# Fitting a nanobody to a helix-turn-helix regulator

A phenylalanine on one of the target's helices offers a broad aromatic face to a binder, with nonpolar side chains beside it and a charged stretch nearby. The target is a helix-turn-helix transcriptional regulator from Paenibacillaceae, possibly a single domain of it, and the binder is a nanobody.

Target sequence: MLGHVLIPENIGSTGSPDALTHAEREVLQLLAKEKTNKEIALELAISQRTVEYHLASINQKLGVKTRIGAIVKGFELGLLF

Starting nanobody: DVQLVESGGGSVQAGGSLRLSCAASGRSIMDLLVAWFRQAPGKEREFVVGILISHDYTSYADSVKGRFTISVDNAKDTVYLQMNSLKPEDTAVYYCAALGLKSDSPRLSVYWGLGTQVTVSS

Here is the predicted structure of the unmutated complex.
């Protein structure tokens, strides 16, 4: 499925959409509500640095470079519904 | 709440064109991420194109790049999908979907239209 390929693993990348951890999925969902890192940190009871770590991991796994890219890719891949 | 109404589906021969519309009500499309998905018989639903209107960000699936163009009429809260150079492989039910942004709700607000059939024959 182009745009959302249901492949168990992706060779040659750090992960696939199915490889997001529970924490990463929670961060992505709050990112999609356009929450700031501070707001995400408060809502999840974690530090802002931990949020930044999760965002970097999400970007790497989804192959995107920006917060907006992550939101759109997350929707594309069915991670936000 | 947001309601999405698709229109513009139909039957066309390969090489032809169709324009789909997705009219949104309940919220401004400036507050939405809007996308088209499609599902062919016996296949999983797949992404076609998405637009985050407030940020002028558009992403196309590789299979439709150069043939499909998404556009917006903000005054009508309507998103259009111009589909050119249609192939039999484009045959599917096309769904408009939207993700509500800037929500204080604990859950994401995702909305789906009922779909419009596109059939491309040889």
């Amino acid at each position: 499925m182009l745009g959302h390929v249901l492949i168990p693993e992706n060779i040659g990348s750090t992960g696939s959409p199915d490889a997001l951890t529970h924490a990463e999925r929670e961060v992505l969902q709050l990112l999609a509500k356009e929450k700031t890192n501070k707001e995400i940190a408060l809502e999840l009871a974690i530090s802002q640095r931990t949020v930044e770590y999760h965002l970097a991991s999400i970007n790497q796994k989804l192959g995107v470079k920006t917060r907006i890219g992550a939101i759109v890719k997350g929707f594309e891949l069915g991670l936000l519904f | 709440d947001v309601q999405l109404v698709e229109s513009g589906g139909g039957s066309v021969q390969a090489g032809g064109s169709l324009r789909l519309s997705c009219a949104a009500s309940g919220r401004s499309i400036m507050d939405l991420l809007v996308a088209w998905f499609r599902q062919a018989p016996g296949k999983e639903r797949e992404f076609v194109v998405g637009i985050l209107i407030s940020h002028d960000y558009t992403s196309y699936a590789d299979s439709v790049k150069g043939r499909f163009t998404i556009s917006v009429d903000n005054a009508k809260d309507t998103v259009y999908l111009q589909m050119n150079s249609l192939k039999p492989e484009d045959t599917a039910v096309y769904y408009c979907a939207a993700l509500g942004l800037k929500s204080d709700s604990p859950r994401l607000s995702v909305y789906w239209g009922l779909g419009t059939q596109v059939t491309v024959s040889s």

All structures and outcomes here are computed predictions, and none has been checked at the bench. Numbering is sequential along each chain and follows no antibody scheme.

The phenylalanine is target F75, initially surrounded by binder L33, A35, A97, L99 and V110. The nanobody's second binding loop, CDR2, covers target I68, G69 and V72. Its third, CDR3, runs along target K33 and E34, while its framework meets target E76 and F81. Each round mutates the baseline, meaning the best design so far.

## Round 1: L33->V, H55->R, K102->R

With L33->V, H55->R and K102->R, the nanobody is predicted to bind much worse. Binder L33 touches target I71, V72 and F75, whereas the shorter valine reaches only F75. Binder R55 still meets target I68. R102 forms a salt bridge with target E34 but gives up a backbone hydrogen bond to target K33. Binder A97 and V110 also lose F75. Thinner nonpolar packing may outweigh the new charge pair, though no single mutation can be blamed.

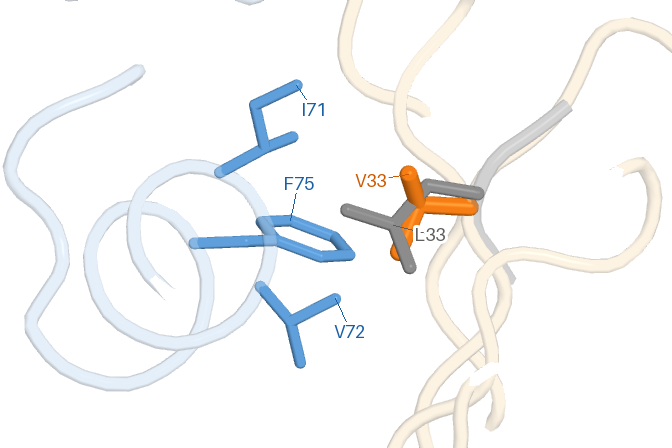
L33->V is shown with the old side chain in gray, the new one in orange and target I71, V72 and F75 in blue. The close-ups each come from a single predicted structure, whose polar contacts are dashed; the discussion ignores those that don't recur across predictions.

## Round 2: L99->M

L99->M gives a poorer predicted binder. Methionine keeps leucine's contact with target F75 and adds target L80. Elsewhere, binder A97 leaves F75, L101 leaves target E34, and K102 loses its backbone bond to target K33. The longer side chain may gain its reach by disturbing the rest of CDR3.

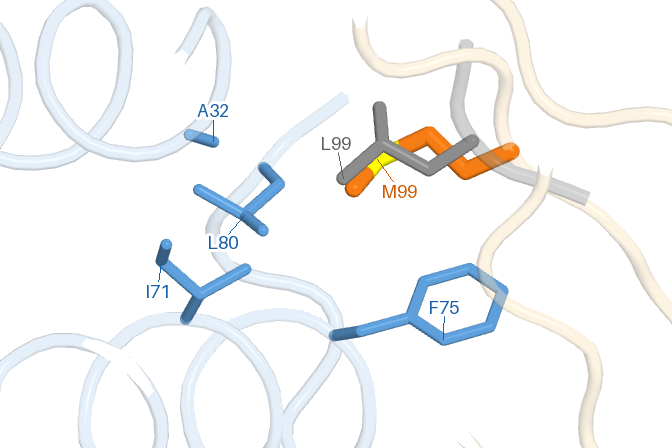
L99->M appears among target A32, I71, F75 and L80.

## Round 3: Y57->T, S103->L, L108->V

After Y57->T, S103->L and L108->V, predicted binding is far weaker. In the baseline, binder Y57 covers target I68, G69 and V72, L108 lies against target Q29, A32, K33 and L80, and S103 only grazes the surface. The variant cannot be placed reliably, so its contacts are unknown. Shrinking two well-packed side chains is a plausible cause.

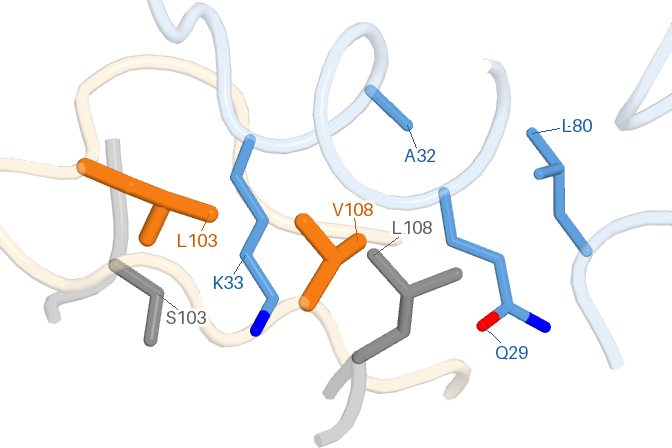
L108->V and S103->L are laid onto the baseline pose beside target Q29, A32, K33 and L80.

## Round 4: G100->F

G100->F leaves predicted binding about the same, and the baseline is kept. Neither glycine nor phenylalanine makes a lasting target contact here. The nanobody shifts so that its L99 gains target L80, while its F37, A97 and L101 lose target F81, F75 and E34, respectively. The added ring apparently finds nothing to rest on, and those three contacts can evidently be lost without a net penalty.

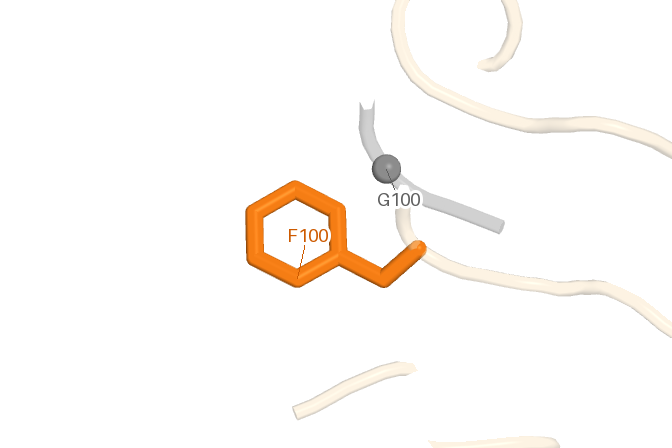
G100->F is shown with no target residue near enough to draw.

## Round 5: K102->R, S105->I, V110->F

Combining K102->R, S105->I and V110->F makes a much poorer predicted binder. Binder position 102 loses its backbone bond to target K33 and its packing against target E34. I105 keeps a backbone hydrogen bond to K33, and F110 still meets target F75 and F81. The pose shifts, with the same gains and losses elsewhere as in round 4. The penalty may therefore come from the mutated sites themselves, perhaps detachment at 102 or crowding at 110.

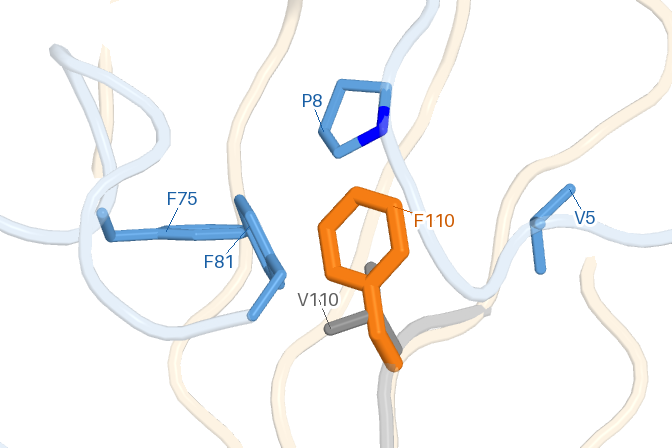
V110->F is shown near target V5, P8, F75 and F81, with the old binder laid onto the new pose.

## Round 6: L99->M, K102->G, V110->L

The variant carrying L99->M, K102->G and V110->L is predicted to bind worse. Binder M99 again adds target L80, and L110 keeps target F75 and F81. G102 only brushes target A32 and K33, without lysine's backbone bond or E34 contact. Binder F37 and A97 lose F81 and F75, respectively. L99->M is already unfavorable alone, so the share of the other two mutations is unclear.

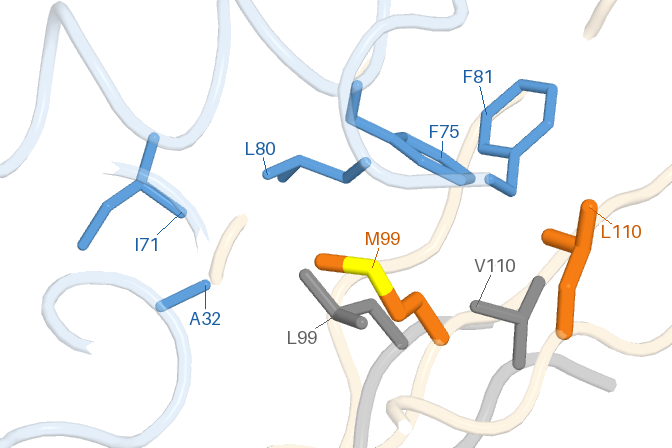
L99->M and V110->L are drawn with target A32, I71, F75, L80 and F81.

## Round 7: L33->V, K102->R, S103->T

L33->V, K102->R and S103->T together weaken predicted binding sharply, leaving no dependable pose. Baseline L33 spans target I71, V72 and F75, K102 holds target K33 and E34, and S103 is peripheral. Two of these mutations recur from round 1, which casts suspicion on them without separating their effects.

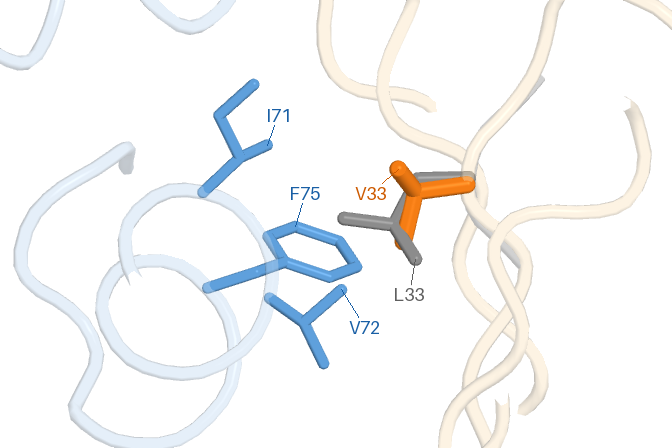
L33->V is superimposed on the baseline pose next to target I71, V72 and F75.

## Round 8: A98->S, R107->K, L108->M

With A98->S, R107->K and L108->M, the design is predicted to bind better, and all three enter the baseline. Binder positions 98 and 107 only skim target F75 and K33, respectively, both before and after. M108 retains target Q29 and K33 but, in this model, lacks leucine's contacts with A32 and L80. Flexible methionine may suit the nonpolar stem of K33, but the contacts do not explain the gain or single out a mutation.

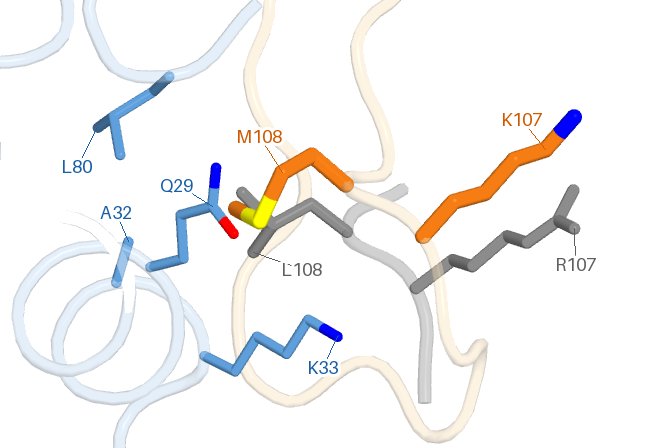
L108->M and R107->K appear beside target Q29, A32, K33 and L80.

## Round 9: S98->L

S98->L is predicted to bind far worse than the new baseline. Binder S98 hardly touches target F75, yet the leucine variant has no reliable placement. Alanine and serine are both accommodated, which suggests that this spot at the base of CDR3 has room only for a small side chain.

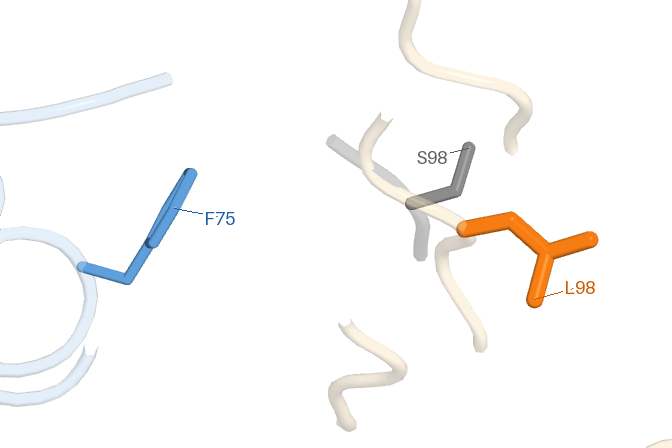
S98->L is shown with target F75.

## Round 10: Y57->M

Y57->M yields a much poorer predicted binder, whose position on the target is uncertain. The binder's tyrosine lies across target I68, G69 and V72. Glycine has no side chain, so G69 leaves a shallow patch on the helix that a flat ring probably covers better than a narrow, flexible methionine. The same reasoning could apply to threonine in round 3.

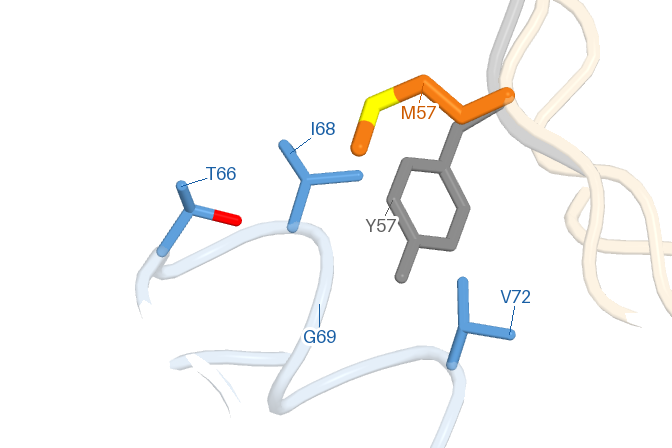
Y57->M is laid onto the baseline pose by target T66, I68, G69 and V72.

## Round 11: H55->K

With H55->K, predicted binding is much weaker. Binder H55 rests against target I68, and no trustworthy pose emerges for lysine. A compact, mostly neutral ring may suit this nonpolar neighbor better than a long, charged chain, a reading that also fits the arginine in round 1.

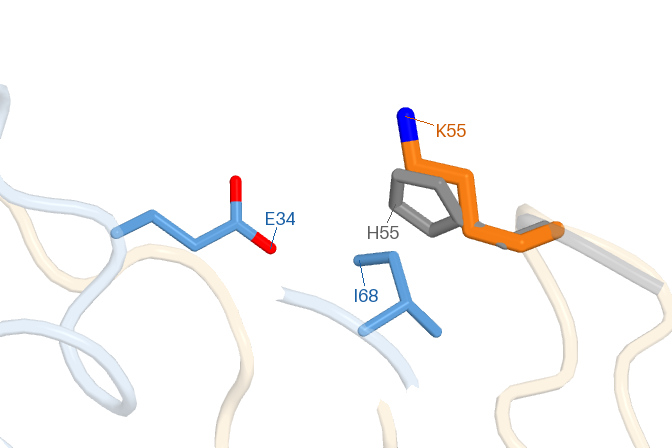
H55->K is overlaid on the baseline pose with target E34 and I68.

## Round 12: L33->F, Y57->T, K102->E

Introducing L33->F, Y57->T and K102->E produces a far poorer predicted binder with no settled pose. Phenylalanine may overfill leucine's place against target I71, V72 and F75. Threonine removes the ring over target G69. Binder K102, whose contact in this baseline is packing against target E34, becomes an acid that E34 could repel. Any of these might contribute.

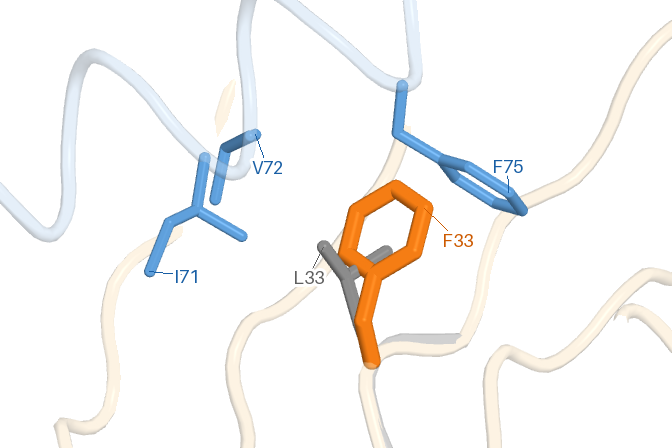
L33->F is placed on the baseline pose against target I71, V72 and F75.

## Round 13: S59->P, L101->I, S103->W

The combination S59->P, L101->I and S103->W is predicted to bind much worse, and its contacts cannot be assigned. Baseline L101 leans on target E34, while S59 and S103 just graze target V72 and K33, respectively. These sparse contacts explain little. Proline could distort the backbone, or isoleucine's branching and tryptophan's bulk could reshape CDR3.

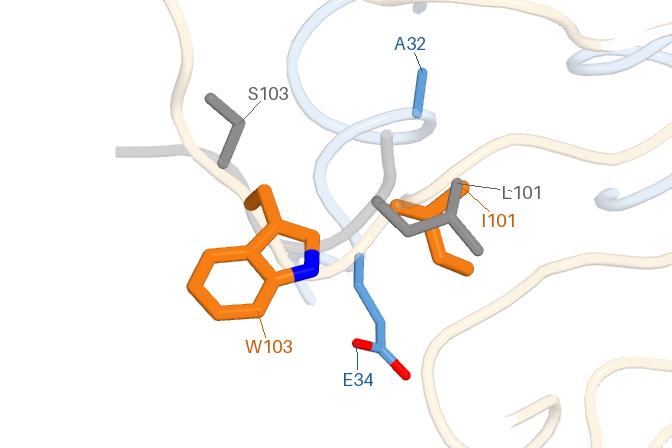
L101->I and S103->W are drawn near target A32 and E34.

## Round 14: L52->M

L52->M makes a better predicted binder and is carried forward. Binder L52 touches only target I68, whereas methionine reaches I68, I71 and V72. Its longer, unbranched chain seems to fill more of the nonpolar surface that binder L33 and Y57 also use. Unlike the same substitution at position 99, it gains reach with no apparent loss of contacts elsewhere.

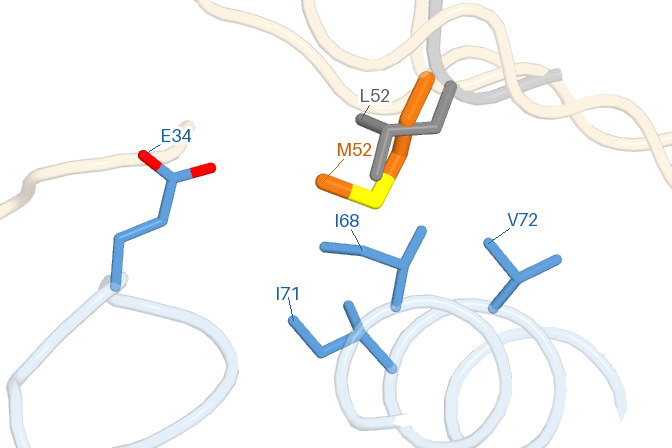
L52->M appears with target E34, I68, I71 and V72.

## Round 15: D104->G

D104->G weakens predicted binding. The binder's aspartate forms a salt bridge with target K35, while glycine makes no stable contact. Binder M108, which touches target L80 in the current baseline, loses that contact too. The charge pair probably helps anchor CDR3, and glycine's flexibility may loosen the loop further.

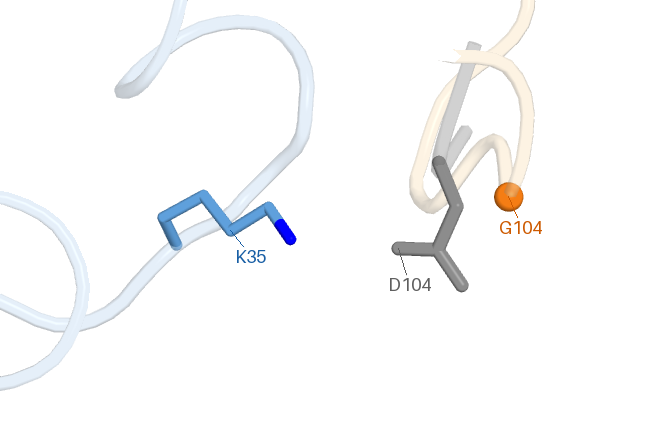
D104->G is shown beside target K35.

## Round 16: M52->N, H55->V, A97->M

After M52->N, H55->V and A97->M, the nanobody is predicted to bind far worse and has no convincing pose. Asparagine puts a polar group where methionine covers target I68, I71 and V72. Valine removes the ring beside I68, and methionine adds bulk where a small alanine already reaches target F75. Each is a plausible liability, but their effects cannot be separated.

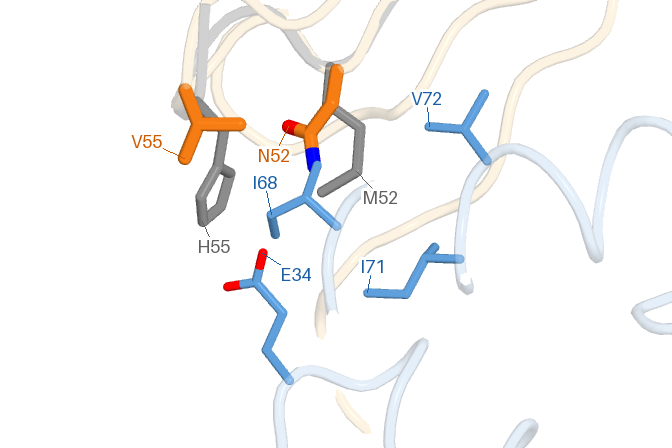
M52->N and H55->V are laid onto the baseline pose near target E34, I68, I71 and V72.

## Round 17: H55->K

H55->K, now made alongside binder M52, again gives much weaker predicted binding. Histidine contacts target I68 in the baseline, and the lysine variant cannot be placed with confidence. The broader packing at position 52 apparently does not make up for replacing the histidine.

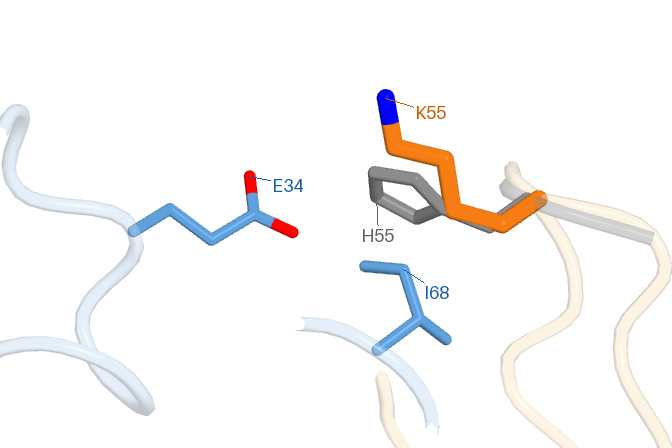
H55->K is superimposed on the baseline pose beside target E34 and I68.

## The final design

The best design comes from round 14 and carries L52->M, A98->S, R107->K and L108->M. It is predicted to bind better than the starting nanobody, with moderate confidence in the modelled interface.

Final sequence: DVQLVESGGGSVQAGGSLRLSCAASGRSIMDLLVAWFRQAPGKEREFVVGIMISHDYTSYADSVKGRFTISVDNAKDTVYLQMNSLKPEDTAVYYCASLGLKSDSPKMSVYWGLGTQVTVSS

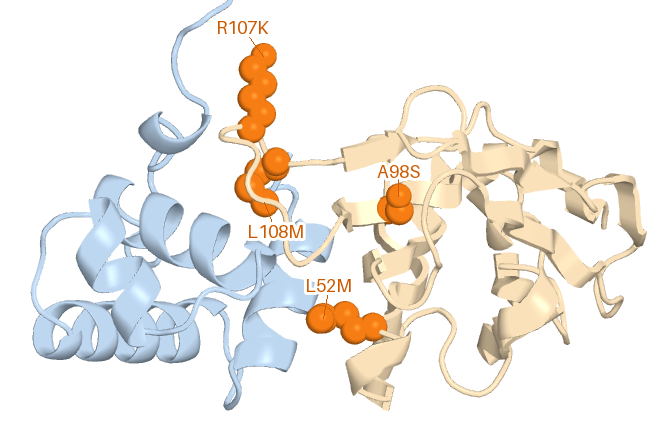
The whole final complex shows the target in pale blue and the binder in pale orange, with side chains that differ from the start as orange spheres.

## What this target wants from a binder

The predictions favor closely fitted nonpolar coverage of the target helix from I68 to F75. Single mutations give the clearest preferences: methionine over leucine at binder position 52, histidine over lysine at 55, and tyrosine over methionine at 57. Around target F75, the favored design keeps leucine at 33 and 99, alanine at 35 and 97, and valine at 110, although only position 99 is tested alone. The framework aromatics F37, F47 and W112, never varied, cover target E76 and F81.

Along the charged stretch, the predictions favor an acidic binder D104 opposite target K35. The best design also keeps binder L101 and K102 against target E34, and backbone hydrogen bonds from K102, S105 and P106 to target K33. Binder M108 lies against target Q29, K33 and L80, though it shares any credit with S98 and K107.

The predictions argue against bulk at binder position 98, a long positive side chain at 55, loss of the ring at 57, methionine at 99 and glycine at 104. Resizing L33 or replacing K102 also looks unfavorable, but that evidence comes only from combined mutations.